# Shaping a nanobody against regulatory protein zeste

The target is regulatory protein zeste from Rhipicephalinae: MEKKKINFSEEERAVLLDLLSRHRSVVENKRTDAASASRKRDSWKKIEDEFNSRHNVTPRKWTQLKKCWENMKDKWRRRNAEDMRERFATGGGTPPSSEMTDELQRVGDIASHMAVRLPNP

The starting nanobody, numbered sequentially rather than by an antibody scheme: QVQLQESGGGLVQPGGSLRLSCAASGSSFRFNIMGWYRQAPGKQRELVAAITLAGDTMYADSVKGRFTISRDNAKNTVYLQMNSLKPEDTAVYYCTAEDLVTRRSYWGQGTQVTVSS

Here is the predicted structure of the unmutated complex.
């Protein structure tokens, strides 16, 4: 069965990044317990509803949105690996020459928001 | 604004171990690459180990297999576990952190590591 594959547009990725920045404390939480998994799913369902409410997007399931986010994170990680290799090639004497796009900077900012810190009783 | 403070340096015999720590203050989780440089007397500063926010690591050949870099993103802290220390590891060790957005590097004041019998 042939599936229609539609790449995310720059505008669609920007919409997704806006939504992710509002939900990043949950969706980027590294905890794996059942309560955390449930909160992550609920947040992705909210992201799906908000994304699909926009008239400038192709409607998507939350699993597709999550995959898009994972792909953007992979690109960000790959760019960092390139930067690290360049730094070590010069022994740390020369700053990285590669620039980071605004999109990749946003990906990094969202991904750098680590696990939600649970309140200590 | 951003301040990095190293600790854990000292005097140790060859073959010994030390664990360096570097805590960042005045900033949140905006650092992507954190790392350690060292500078021995009369030598140029060299990059020893680096770690990304995602946990990817890289090491100078001279320390591979002996040094391990790690980070605790919740504490905004980077560590360097130094095992099998040699006299040539003697240096001032500097913590570094790179701002995620601006790519500006920040440096600590340094901590002395001396490997001597």

All structures and binding outcomes here are computed predictions, untested by experiment.

## CDR1 and the tip of CDR3

Does predicted binding rise after the binder replacements p.Phe29Arg, p.Ile51Tyr and p.Leu100Arg?

Prediction: No, it falls. In the parent, the best design so far, Leu100 in CDR3 rests against target Trp76, Gly108 and Asp109. The backbone of binder Phe29 in CDR1 hydrogen-bonds to target Ser112, and Ile51 in CDR2 grazes target Met84. The candidate cannot be placed reliably, so no single replacement can be blamed.

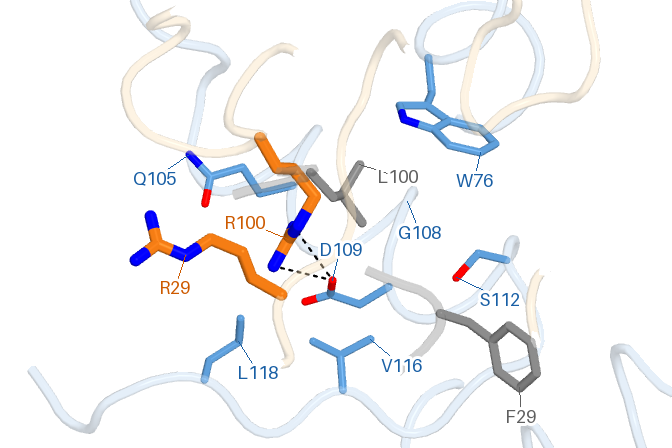
Binder p.Leu100Arg and p.Phe29Arg, old side chains gray and new ones orange, with target Trp76, Asp109 and Ser112 in blue. Here and below, any dashes link polar atoms that lie close in one sampled model; only those that persist from model to model count as bonds in the text.

What is the modelled effect of p.Phe29Met, p.Ile33Tyr and p.Leu100Asp on binding?

Prediction: Neutral. Tyr33 in CDR1 keeps isoleucine's contact with target Met84 and adds a hydrogen bond to target Arg87. Binder Asp100 trades leucine's packing for a salt bridge with target Arg117. The nanobody moves and gives up some framework packing, which may cancel the gains. The parent stays.

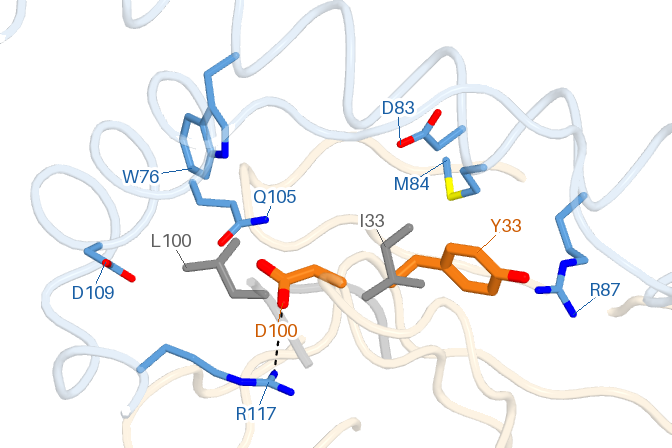
Binder p.Ile33Tyr and p.Leu100Asp with target Met84, Arg87 and Arg117.

## CDR2 along the target helix

If you try p.Asp56Glu and p.Tyr59Ser, what do you expect for binding?

Prediction: Essentially no change. Both CDR2 positions are peripheral: residue 56 skims target Arg77 and Met84 as either acid, and residue 59 brushes target Phe88 with or without its ring. There seems little to lose, and neither replacement is kept.

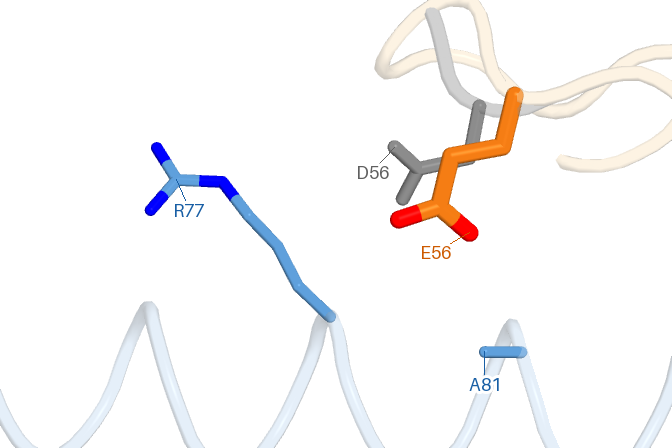
Binder p.Asp56Glu with target Arg77 and Ala81.

Is predicted binding better after p.Thr52Val and p.Met58Arg, or not?

Prediction: It is worse. Binder Thr52 touches target Met84, while binder Met58 lies across target Met84, Arg85 and Phe88. Arginine would bring positive charge into greasy surroundings beside another arginine. That is a plausible cost, but the candidate yields no dependable structure to check.

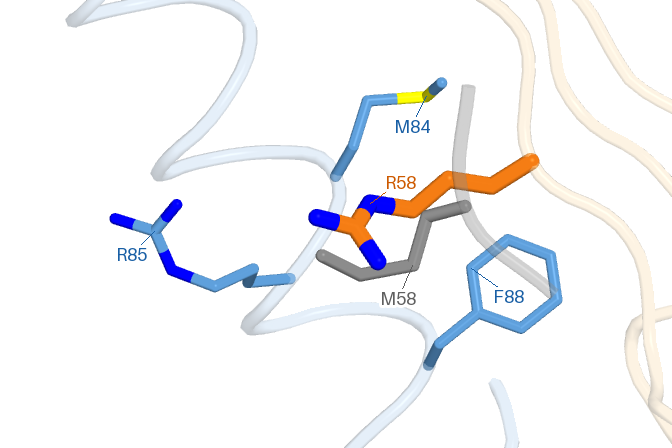
Binder p.Met58Arg with target Met84, Arg85 and Phe88.

In the model, do p.Thr52Ser, p.Asp56Ser and p.Leu100Val tighten or loosen the complex?

Prediction: They loosen it. All three side chains shrink, which could thin the packing of binder residue 52 against target Met84 and of binder residue 100 against target Trp76. The new arrangement is too uncertain to confirm this.

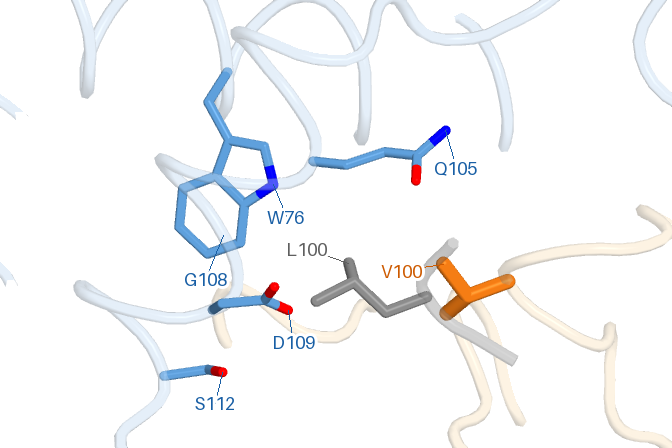
Binder p.Leu100Val with target Trp76, Gly108 and Asp109.

## Charge and packing in CDR3

Does computed binding rise after p.Glu98Asp and p.Arg103Lys?

Prediction: No, it stays flat. The shorter acid at binder position 98 still forms a salt bridge with target Arg87, suggesting that charge matters more than reach. Binder Lys103 gives up arginine's bridge to target Asp83 and hydrogen-bonds to the backbone of target Ser97 as the nanobody resettles.

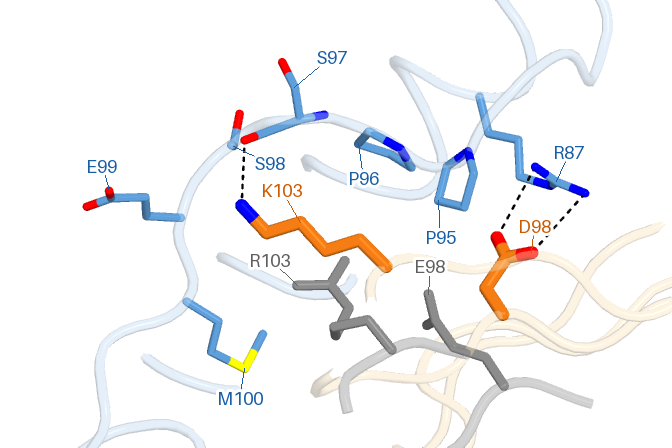
Binder p.Arg103Lys and p.Glu98Asp with target Arg87, Pro96 and Ser97.

What verdict describes the predicted effect of p.Ala50Leu and p.Leu100Tyr on binding?

Prediction: Neutral. Leu50 in CDR2 retains alanine's contacts with target Met84 and Phe88 and also reaches Arg87, so a larger hydrophobic group can fit. Binder Tyr100 leaves the patch around target Trp76 for target Met100, with no net benefit from the pair.

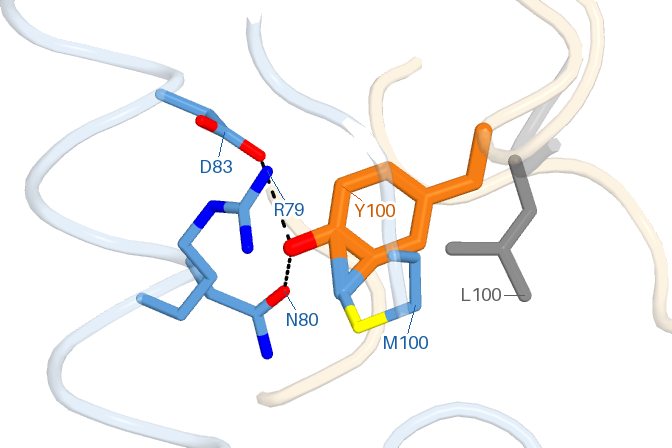
Binder p.Leu100Tyr with target Asn80, Asp83 and Met100, the old binder superimposed on the new pose.

What would you anticipate for modelled binding with p.Phe29Tyr and p.Leu100Met?

Prediction: Much the same. Binder Tyr29 loses the backbone hydrogen bond to target Ser112, and the new methionine meets target Gly108 and Asp109 but no longer Trp76. Binder Ala54 picks up that tryptophan, perhaps compensating. The starting design remains the parent.

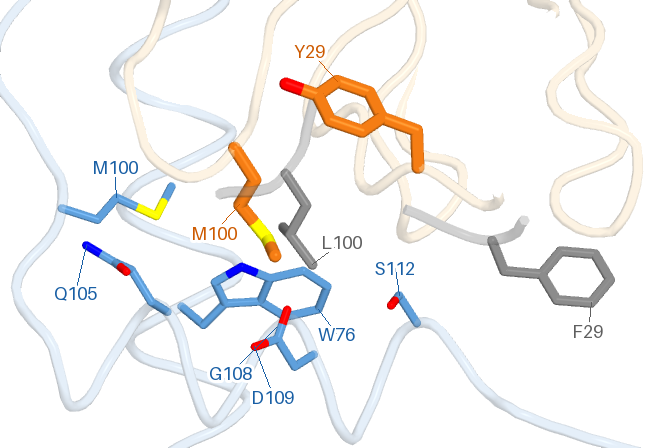
Binder p.Leu100Met and p.Phe29Tyr with target Trp76, Gly108, Asp109 and Ser112.

## The helix face from target Trp76 to Phe88

Is binding expected to be better after p.Ile33Glu and p.Met58Trp, or not?

Prediction: It is far worse. Both parent side chains lean on target Met84. Glutamate may be costly to bury there, and rigid tryptophan may not fit where flexible methionine does. Without a trustworthy placement, both explanations remain inferences.

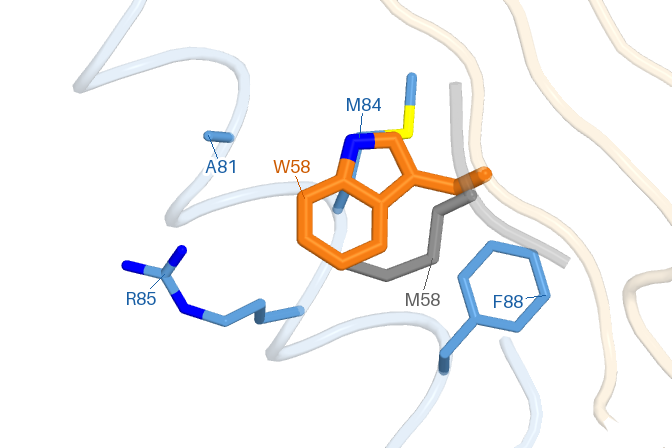
Binder p.Met58Trp with target Met84, Arg85 and Phe88.

Do p.Ile33Leu, p.Ala50Arg and p.Leu100Asn tighten or loosen the modelled complex?

Prediction: They loosen it greatly. No convincing arrangement emerges, but the parent's Ala50 faces target Met84 and Phe88, an unpromising home for a long, charged side chain. Reshaping binder residue 33 and making residue 100 polar could also contribute.

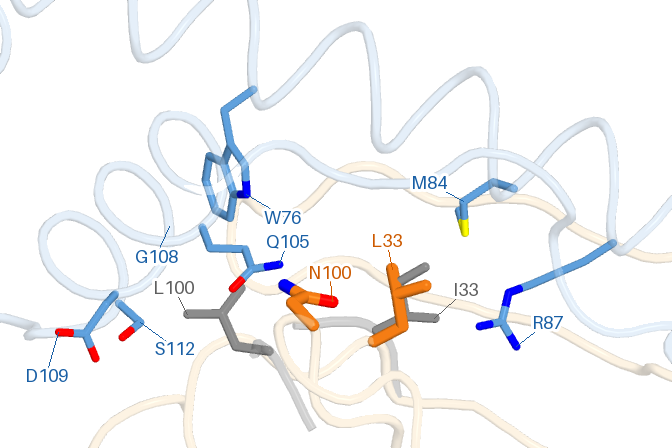
Binder p.Leu100Asn and p.Ile33Leu with target Trp76, Met84 and Asp109, the candidate superimposed on the parent's pose.

Does predicted binding rise after p.Leu53Gln and p.Gly55Arg?

Prediction: Yes, it rises. Gln53 in CDR2 preserves leucine's packing against target Trp76 and Ser112, adds a hydrogen bond to that tryptophan, and bonds through its own backbone to target Asn80. Binder Arg55 only grazes target Ser112, where glycine had no lasting contact.

The nanobody repositions, bringing its Arg30 against target Gln105 and Asp109. Glutamine's ability to both pack and hydrogen-bond may explain the gain, though the replacements are not tested apart. Both enter the new parent.

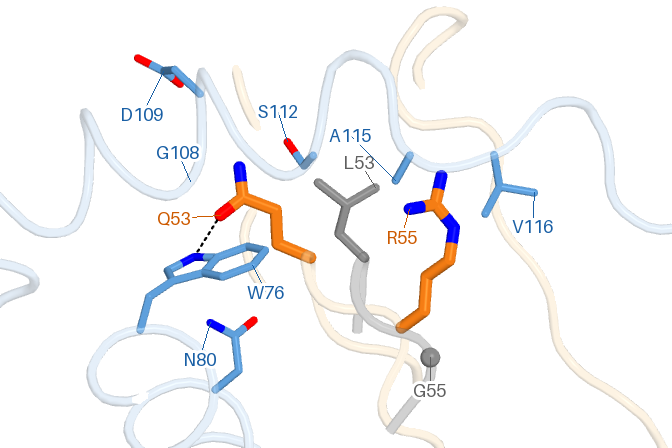
Binder p.Leu53Gln and p.Gly55Arg with target Trp76, Asn80 and Ser112.

In brief, what is the computed effect of p.Ile33Arg and p.Gln53Asn on binding?

Prediction: Strongly negative. In this parent, Ile33 sits against target Asp83 and Arg87, so arginine would meet a like charge as well as an acid. Binder Asn53, one carbon shorter than glutamine, might fall short of target Trp76. The candidate's position is too uncertain to test either idea.

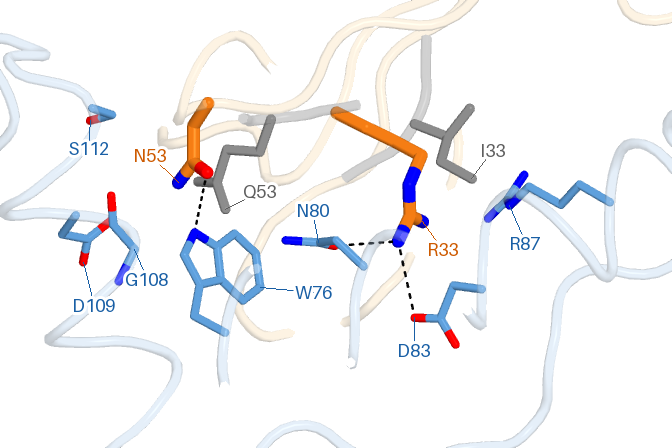
Binder p.Gln53Asn and p.Ile33Arg with target Trp76, Asp83 and Arg87.

If you try p.Arg55Glu and p.Val101Leu, what binding outcome do you expect?

Prediction: A decline. Reversing the charge at binder position 55 removes a faint contact with target Ser112, while residue 101 in CDR3 still only skims target Gln105, and now Glu99. Elsewhere, binder Thr52 loses a hydrogen bond to target Asn80. The replaced residues' own contacts explain little.

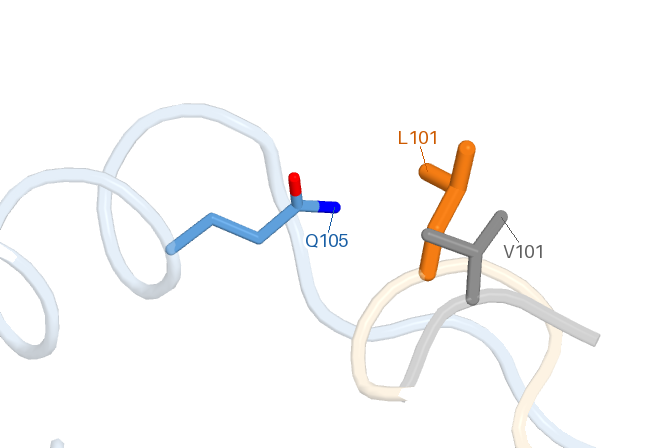
Binder p.Val101Leu with target Gln105.

Is modelled binding better after p.Thr52Leu and p.Met58Val, or not?

Prediction: It is much worse. Leucine's side chain cannot reproduce the hydrogen bond from binder Thr52 to target Asn80, and valine lacks methionine's reach toward target Met84 and Phe88. Either could matter, but the candidate settles into no credible complex.

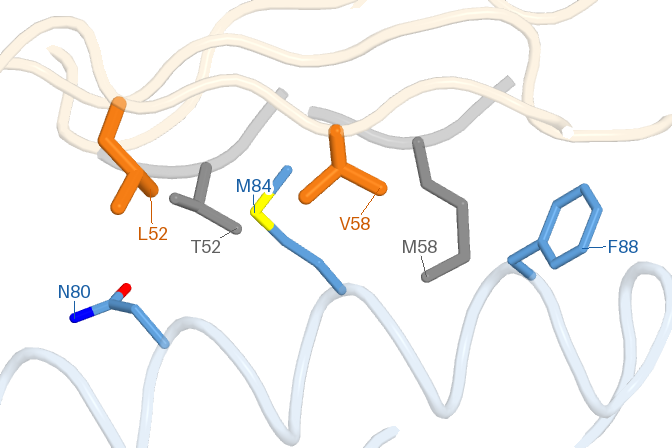
Binder p.Thr52Leu and p.Met58Val with target Asn80, Met84 and Phe88.

## The target helix and its adjoining loop

In the model, do p.Thr52Asn, p.Val101Pro and p.Arg103Tyr tighten or loosen the complex?

Prediction: They tighten it. Binder Asn52 hydrogen-bonds to the backbone of target Asn80 and stays against Met84, while binder Asp56 gains a bond to the backbone of target Ala81. Binder Pro101 remains peripheral.

Binder Tyr103 gives up arginine's salt bridge with target Asp83 but also escapes the like charge of target Arg79. It lies against target Pro96 and Glu99 and hydrogen-bonds to the backbone of target Met100. A neutral ring may suit this loop better, though credit belongs to the set. All three replacements join the parent.

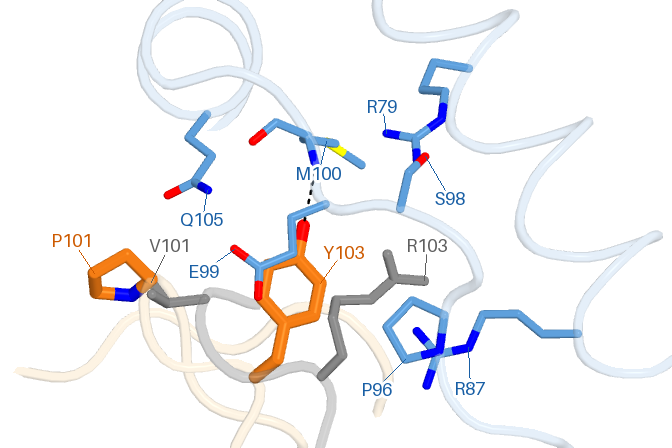
Binder p.Arg103Tyr and p.Val101Pro with target Pro96, Glu99, Met100 and Gln105.

Does computed binding rise after p.Ala50Ile and p.Glu98Phe?

Prediction: No, it falls sharply. Binder Ile50 adds target Met84 to alanine's contact with Phe88, but binder Phe98 exchanges the salt bridge with target Arg87 for contact with Pro96. Binder Asp56 also lets go of target Ala81. Since leucine is tolerated at position 50 in an earlier candidate, the missing bridge is the likelier cause, although isoleucine's branching could matter.

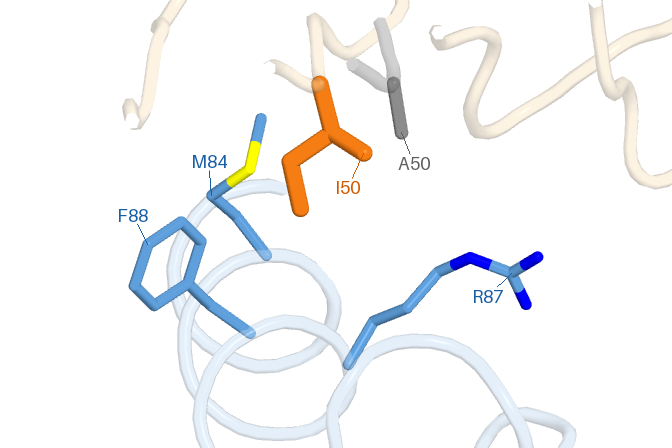
Binder p.Ala50Ile with target Met84, Arg87 and Phe88.

What, briefly, is the predicted effect on binding of p.Ala50Ile and p.Glu98Phe together with p.Thr102Asp?

Prediction: Strongly negative. Binder Phe98 now rests against target Arg87 but cannot pair with it as glutamate does, and the contact with target Ala81 is again lost. Asp102 in CDR3, like the threonine before it, finds no stable partner on the target, so this nearby acid appears to be no substitute.

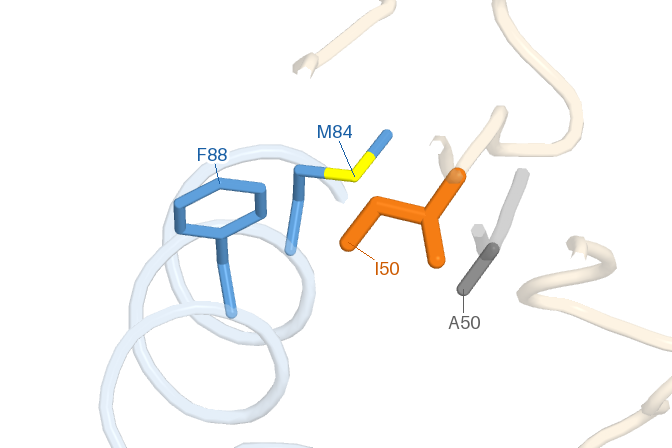
Binder p.Ala50Ile with target Met84 and Phe88.

## The whole interface

The best design carries p.Thr52Asn, p.Leu53Gln, p.Gly55Arg, p.Val101Pro and p.Arg103Tyr. It is predicted to bind far better than the start, with moderate confidence in the modelled interface.

Its sequence: QVQLQESGGGLVQPGGSLRLSCAASGSSFRFNIMGWYRQAPGKQRELVAAINQARDTMYADSVKGRFTISRDNAKNTVYLQMNSLKPEDTAVYYCTAEDLPTYRSYWGQGTQVTVSS

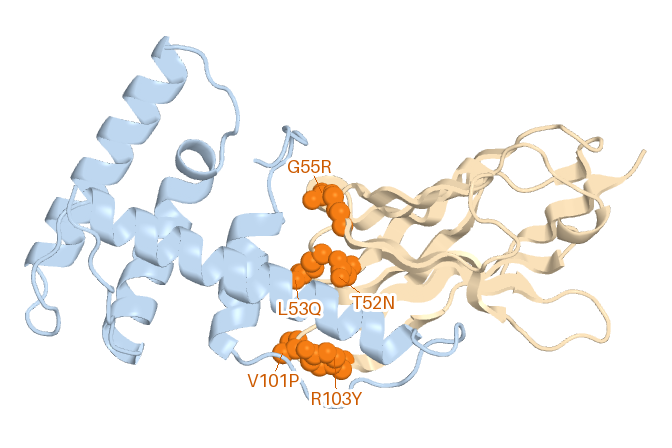
The final complex, target pale blue and binder pale orange, with side chains that differ from the start as orange spheres.

What does this target want? The predictions favor hydrophobic cover for target Phe88, supplied by binder Ile33, Leu47, Ala50 and Met58. Beside it, they favor CDR2 side chains that combine packing with polarity: Asn52 at target Asn80 and Met84, Gln53 at target Trp76, and Asp56 at target Ala81. In CDR3, they favor an acid at 98 facing target Arg87 and tyrosine at 103 along the loop around target Pro96. Binder Arg30 adds a salt bridge to target Asp109, and framework Tyr37 and Asn73 hydrogen-bond to the target backbone.

The predictions disfavor candidates that put charge at binder position 33 or 50, replace Met58, remove the acid at 98, or place valine, serine or leucine at 52. Each warning comes from combined replacements, so its individual weight remains uncertain.